# Tuning a minibinder against a betaproteobacterial cytochrome c

The target is cytochrome c from Betaproteobacteria: MRKALLLLTIIAATAGSAETEMSMDLMQNIEDTNKSLSSNIALANKQGAGDDAKELTRMFTEVEAHFVQKGGDARNAVDLAKQSKELSAEIASLVSTGKFEPATEAATTLSRTCRTCHTFYKKE

The starting minibinder is: SSNVDDMSDEEIEEAFFEIMMNIQSYLQQIDSTKDPEEKKKLRKKMSEFIEENEDVLDKYEELQDQ

The two are predicted to dock like this:
Amino acid sequence: MRKALLLLTIIAATAGSAETEMSMDLMQNIEDTNKSLSSNIALANKQGAGDDAKELTRMFTEVEAHFVQKGGDARNAVDLAKQSKELSAEIASLVSTGKFEPATEAATTLSRTCRTCHTFYKKE
Amino acid sequence: SSNVDDMSDEEIEEAFFEIMMNIQSYLQQIDSTKDPEEKKKLRKKMSEFIEENEDVLDKYEELQDQ
């Protein structure tokens, strides 16, 4: 009985901490992956940039879903997340075909879109 | 175009709102455009618009950090 109580306590604490960490982890991972993407495009690292762009696409899908569930005044965040998702998917395509100059332009737009969304929703 | 150091906090907030409305307009035009070359041009215009207004964005972030 005492060992089972300790396990239940750990599980409950982990669940609460995981929810908070996932929200912070998602935003941190997006920022880190954007930096990695820009670096890999500059180095013409096709595989690294492609993997980064695909990871961003998955993460922006999660951001979009989050703000859809939030509803209300979050519509602008949904639209920005959707555009970020589309840009990251396009960057993956551009990199896969060796078009690094257009990929740089798209990555610049993506970085500015990300910043704008973060700036707008930081205070909510 | 930017005298952000001369702007009040309220003026910065109004300018940021106008920036967000313009960005939203670009996003809707991009989403409704089927021609890949026209979509690329719209994305470039949006990126240039954001770049032209980075001083307002910087100032707005400073207000949020107070």
């Amino acid at each position: 009985m005492r060992k089972a109580l300790l396990l239940l306590t750990i599980i409950a604490a982990t669940a609460g901490s995981a929810e908070t960490e996932m929200s912070m982890d998602l935003m941190q991972n997006i920022e880190d992956t954007n930096k990695s993407l820009s670096s890999n495009i500059a180095l013409a690292n096709k595989q690294g940039a492609g993997d980064d762009a695909k990871e961003l696409t998955r993460m922006f899908t999660e951001v979009e879903a989050h703000f859809v569930q939030k509803g209300g005044d979050a519509r602008n965040a949904v639209d920005l997340a959707k555009q970020s998702k589309e840009l990251s998917a396009e960057i993956a395509s551009l990199v896969s075909t060796g078009k690094f100059e257009p990929a740089t332009e798209a990555a610049t737009t993506l970085s500015r879109t990300c910043r704008t969304c973060h700036t707008f929703y930081k205070k909510e | 175009s930017s005298n952000v150091d001369d702007m009040s906090d309220e003026e910065i907030e109004e300018a940021f709102f106008e920036i967000m409305m313009n960005i939203q307009s670009y996003l809707q035009q991009i989403d409704s455009t089927k021609d890949p070359e026209e979509k690329k041009k719209l994305r470039k215009k949006m990126s240039e618009f954001i770049e032209e207004n980075e001083d307002v964005l910087d100032k707005y972030e400073e207000l949020q950090d107070q």

All structures and mutation effects here come from computer predictions, not measurements.

## 1. F16W and Y60L

With F16W and Y60L, the binder is predicted to bind as before, so the starting design remains the template. In binder helix 2, W16 keeps phenylalanine's contact with target F120 but loses T119. In helix 3, L60 rests against T119 as tyrosine does, suggesting that this contact needs no aromatic ring.

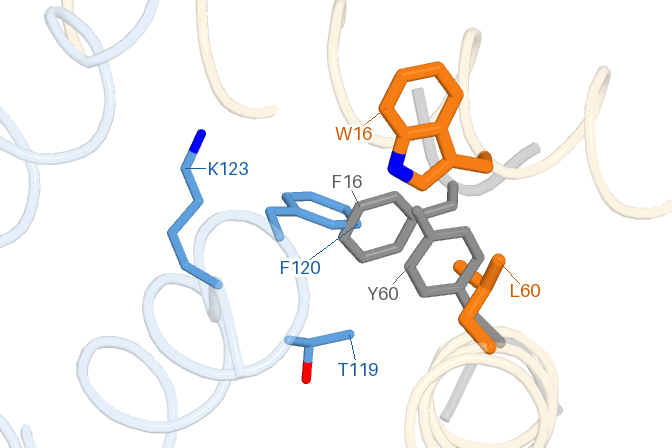
F16W and Y60L near target T119, F120 and K123, with old side chains gray, new ones orange and target residues blue. Throughout, dashed lines are the polar contacts of just the one model drawn; only those that persist from model to model count as bonds in the text.

## 2. L57H and E61A

Predicted binding after L57H and E61A in helix 3 is about the same, and neither is kept. Alanine gives up E61's salt bridge to target R115 and hydrogen bond to T119. Histidine hydrogen-bonds to both, whereas L57 only grazes the target, so the changes may offset each other.

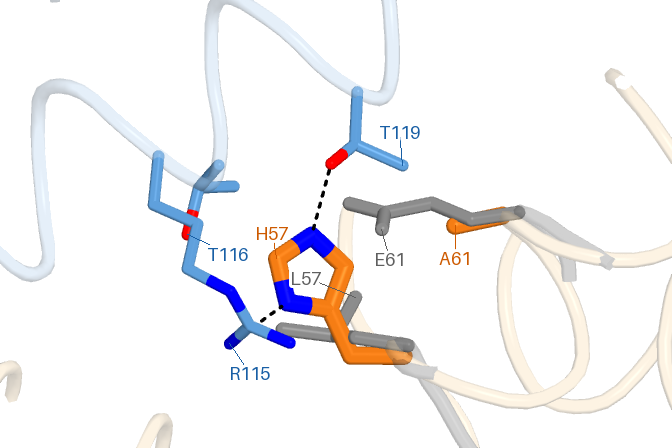
L57H and E61A near target R115, T116 and T119, with the old binder laid onto the new pose.

## 3. I30S

The I30S variant's affinity is estimated to be close to the template's, so I30 stays. Isoleucine and serine at this helix 2 position both just brush target Q83, leaving little to gain or lose.

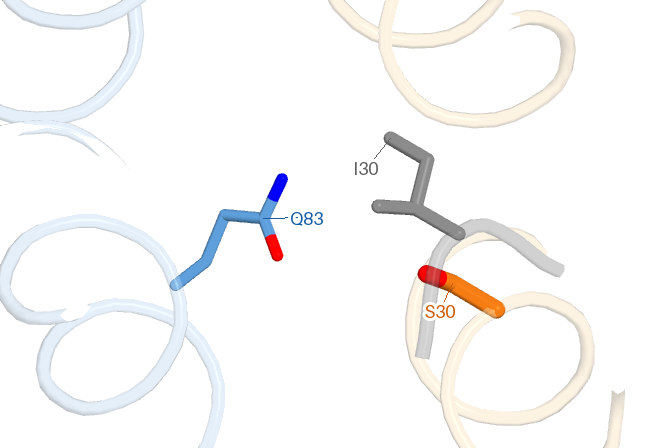
I30S beside target Q83.

## 4. E54R and E61D

E54R with E61D gives weaker computed binding and no reliable pose, so both are dropped. In the template, these helix 3 glutamates pair with target R112 and R115, respectively. Arginine could repel R112 and the shorter aspartate might miss R115, but their effects cannot be separated.

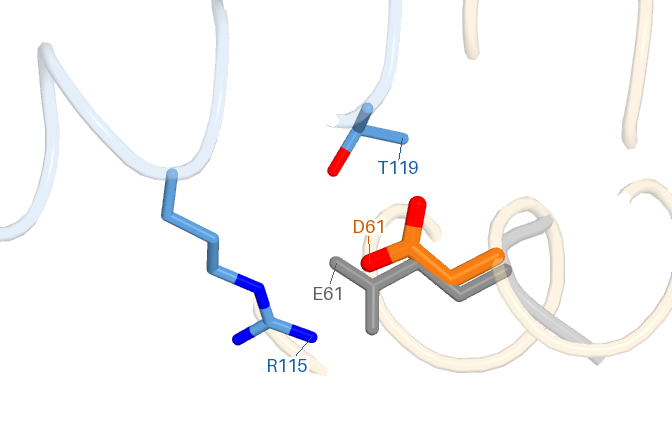
E61D near target R115 and T119, with the variant laid onto the earlier pose.

## 5. E61P and Q64L

Given E61P and Q64L, the binder is expected to bind as before, and the template stands. Proline loses E61's polar bonds but lies against target T119 and K122. Further along helix 3, leucine makes no consistent contact where Q64 makes only faint ones. E61's salt bridge again looks dispensable in this background.

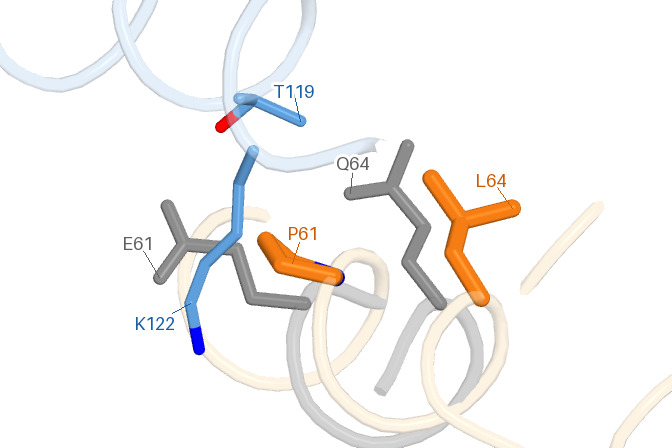
E61P and Q64L near target T119 and K122, with the old binder laid onto the new pose.

## 6. L57K

Modelled binding after L57K is weaker, so leucine stays. L57 skims target R115 and T116, and the variant cannot be placed with confidence. Repulsion between lysine and R115 is plausible, since the usually neutral histidine is tolerated here alongside E61A.

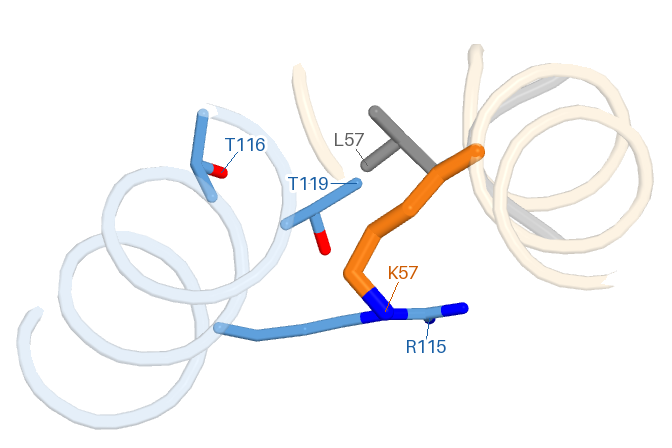
L57K near target R115, T116 and T119, with the variant laid onto the earlier pose.

## 7. E51K

The E51K variant's estimated affinity is higher, and it becomes the template. The local contacts don't explain this: a salt bridge from helix 3 to target R112 turns into a like-charge pairing, though the side chains still lie together. The gain may arise elsewhere, as binder I30 settles against target Q83 and binder K39 pairs with target E86.

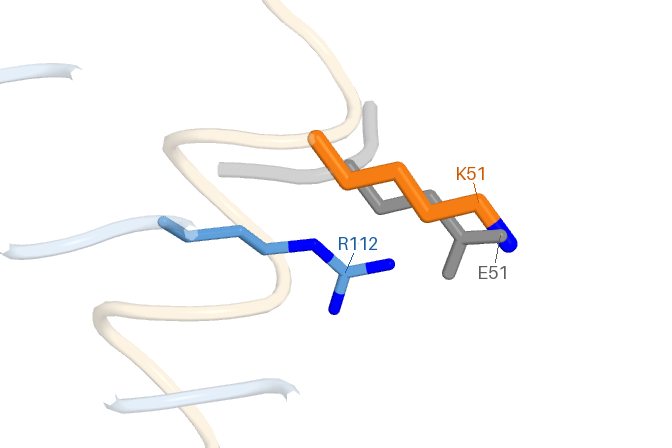
E51K beside target R112.

## 8. L27M and K40R

Computed binding with L27M and K40R is tighter, and both join the template. In helix 2, flexible methionine covers target D79, L80 and Q83, just as leucine does. In helix 3, R40 forms a salt bridge with target E90, whereas K40 only grazes E105.

Binder D31 and E61 also gain hydrogen bonds to target Q83 and H118, respectively, while the K39 bridge disappears. Neither mutation can be credited alone.

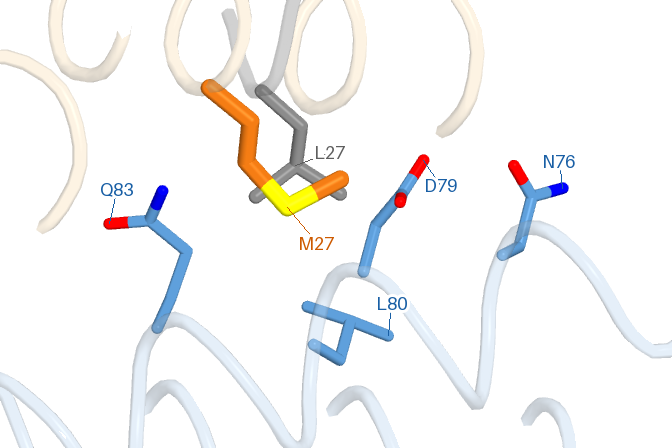
L27M among target N76, D79, L80 and Q83.

## 9. Q24L and K44R

Carrying Q24L and K44R, the binder is predicted to bind far less readily, and both are discarded. In the template, Q24 in helix 2 hydrogen-bonds to target N76, and K44 in helix 3 pairs with target E105. Leucine cannot make that hydrogen bond, while arginine keeps the charge but changes shape. With no dependable pose, either could be responsible.

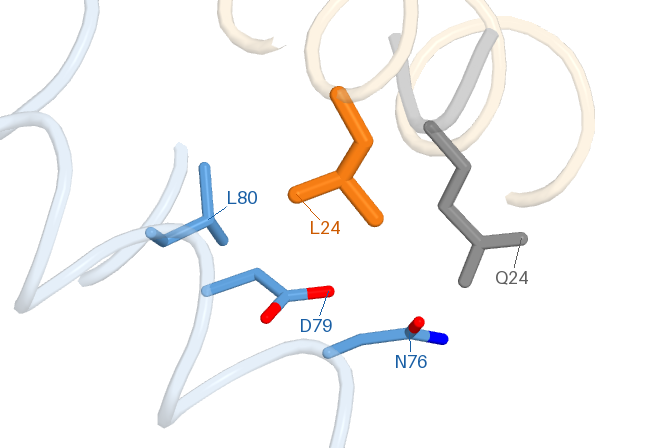
Q24L near target N76, D79 and L80.

## 10. R43Q

Binding after R43Q is predicted to be weaker, so arginine stays. From helix 3, R43 pairs with target E86 and lies against L87. The shorter, neutral glutamine only skims the surface, and binder K44 also loses its bridge to target E105. Both charge and reach appear useful here.

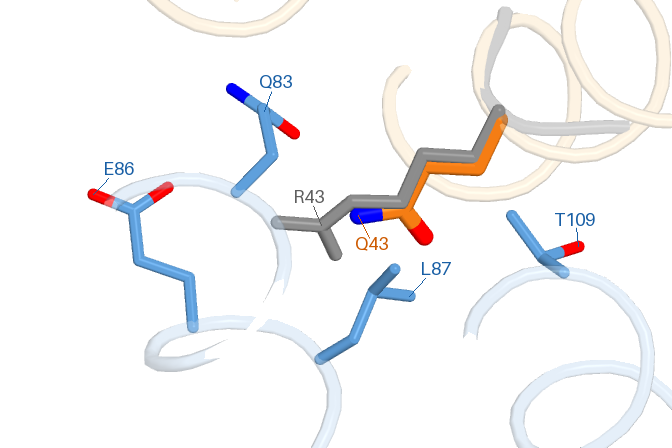
R43Q near target Q83, E86, L87 and T109.

## 11. M27R

The M27R variant's estimated affinity is far below the template's, and it is dropped. Methionine sits against target D79, L80 and Q83, while the arginine variant has no trustworthy pose. Despite the acidic D79, a bulky charged group may be costly to bury against L80.

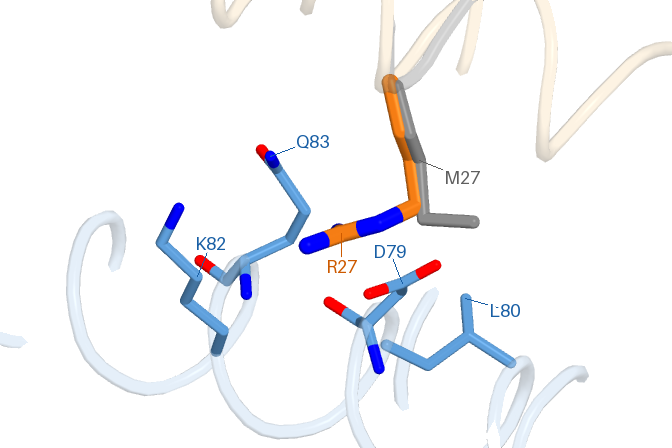
M27R near target D79, L80, K82 and Q83, with the variant laid onto the earlier pose.

## 12. E54K and E61Y

E54K with E61Y gives much weaker computed binding and an uncertain pose, so neither is kept. E54 now only brushes target R112 and R115, while E61 bonds to R115, H118 and T119. As in step 4, a positive residue at 54 may be repelled by the arginines, though tyrosine could also disrupt the contacts at 61.

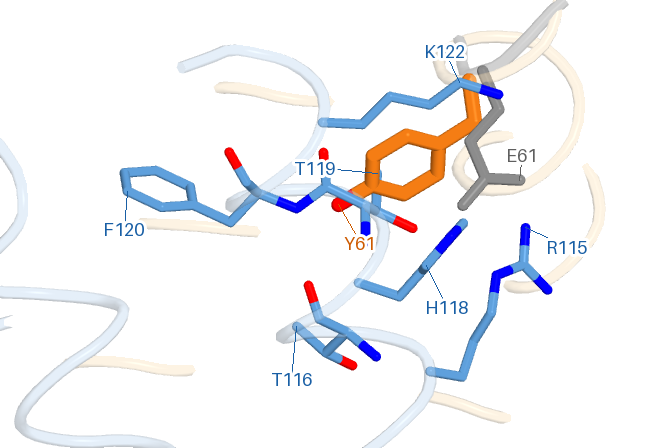
E61Y near target R115, T116, H118, T119, F120 and K122, with the variant laid onto the earlier pose.

## 13. M27E

With M27E, the binder is expected to bind less readily, so methionine stays. Glutamate still contacts target D79 and L80, but loses Q83 and puts its negative charge beside D79's. Elsewhere, binder R43 gains a hydrogen bond to Q83 and E61 loses its bond to target H118. With both charges disfavored, position 27 seems to prefer a nonpolar side chain.

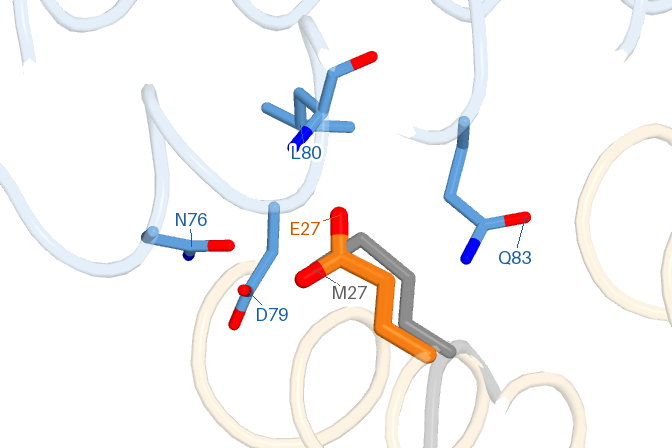
M27E among target N76, D79, L80 and Q83.

## 14. F16A and Q64R

Predicted binding after F16A and Q64R is much stronger, making this the new template. Where Q64 has no steady partner, R64 hydrogen-bonds to the backbone of target T119 and F120 and forms a salt bridge with E124. Arginine suits the end of a target helix, where backbone carbonyls are often free.

A16 still touches F120 but loses T119. Binder L57 and Y60 now close against F120, and L57 against T119 too, while binder M20 leaves target T116. The smaller alanine may make room for this, but neither mutation is tested alone.

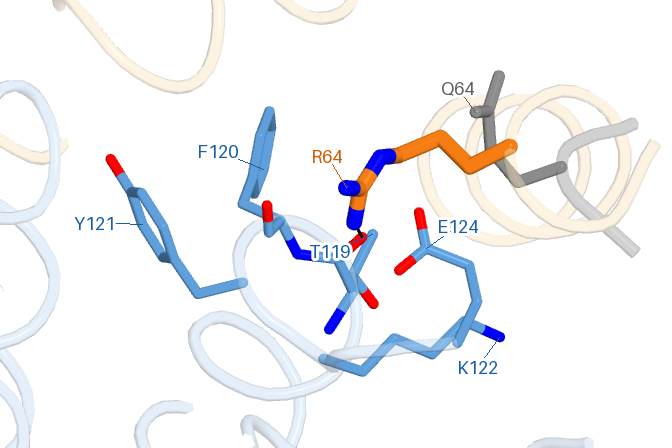
Q64R near target T119, F120, Y121, K122 and E124.

## 15. K51Y

The K51Y variant's estimated affinity is close to the template's, so lysine stays. Both side chains lie against target R112, which suggests that the gain in step 7 does not depend on a positive charge.

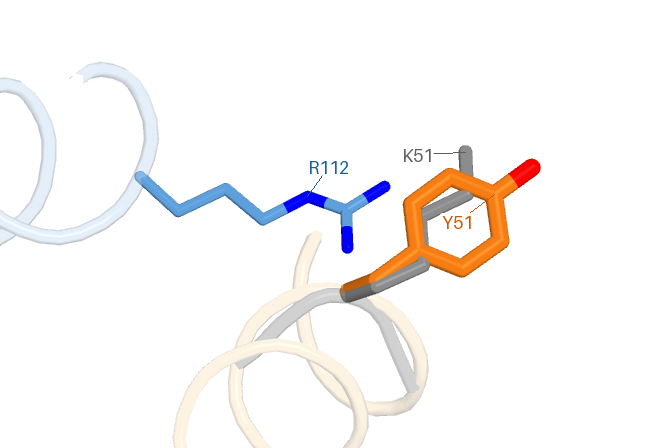
K51Y beside target R112.

## 16. R43Q and K51Y

Computed binding with R43Q and K51Y is far weaker, and the pair is dropped. Y51 still rests on target R112, but Q43 loses arginine's bonds to target Q83 and E86. Helix 2 also rearranges its contacts: binder I23 gains target T116 and F120, while A16 loses F120 and M27 loses Q83. Since K51Y alone changes little, R43Q is the likelier cause, perhaps aggravated by the combination.

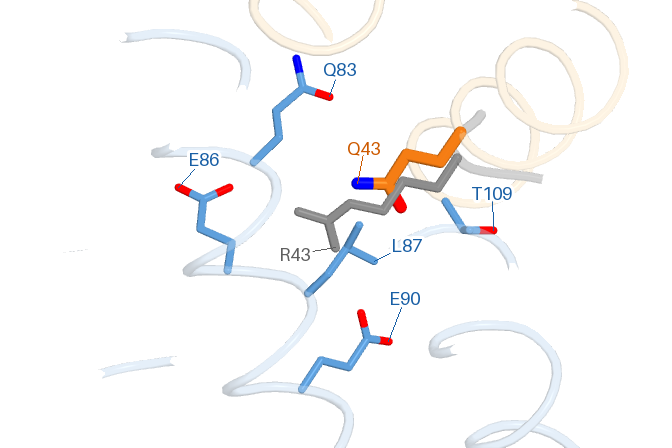
R43Q near target Q83, E86, L87, E90 and T109.

## 17. D31Q and R43Q

Given D31Q and R43Q, the binder is predicted to bind less readily, and the template stands. In helix 2, glutamine removes D31's like-charge pairing with target E86, but also its salt bridge to K82 and hydrogen bond to Q83. Q43 again makes only glancing contacts. Any relief of repulsion appears insufficient to offset the lost bonds.

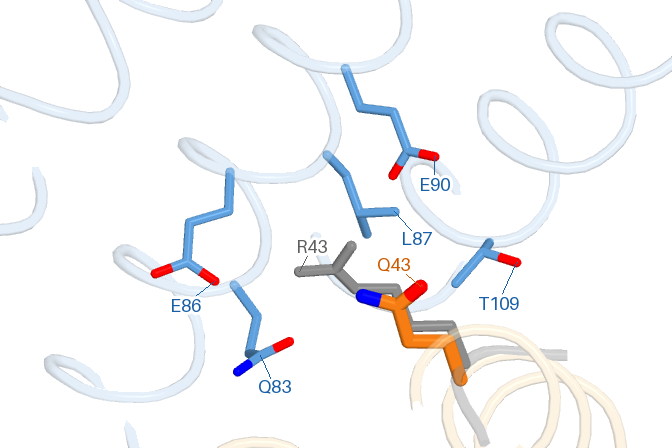
R43Q beside target Q83, E86, L87, E90 and T109.

## What this target wants from a binder

The best design comes from step 14 and carries F16A, L27M, K40R, E51K and Q64R. It has a confidently modelled interface and is predicted to bind far better than the start.

Its sequence is: SSNVDDMSDEEIEEAAFEIMMNIQSYMQQIDSTKDPEEKRKLRKKMSEFIKENEDVLDKYEELRDQ

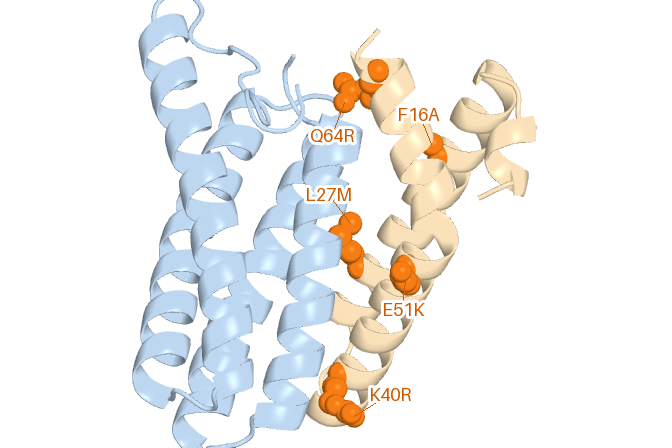
The final complex, with the target pale blue, the binder pale orange and side chains that differ from the start as orange spheres.

The predictions favor nonpolar packing bordered by matched charges. Target L80 suits methionine or leucine at binder position 27, and target F120 is covered by binder A16, M20, L57 and Y60. Binder R43 has the clearest support among the charged residues, reaching target Q83, E86 and L87. R64, introduced with A16, engages the target's helix end and E124.

Other binder contacts are less directly tested. R40 and K44 both pair with target E105 in the final model, Q24 rests on N76, and D31 pairs with K82. The acids D58, E61 and D65 face target R115 and K122, while S47, I50 and K51 meet R112, with tyrosine serving about as well at 51.

The predictions disfavor either charge at binder position 27, lysine at 57 and glutamine at 43. Positive residues at 54, and Q24L with K44R, also warrant caution, although that evidence comes only from double mutants.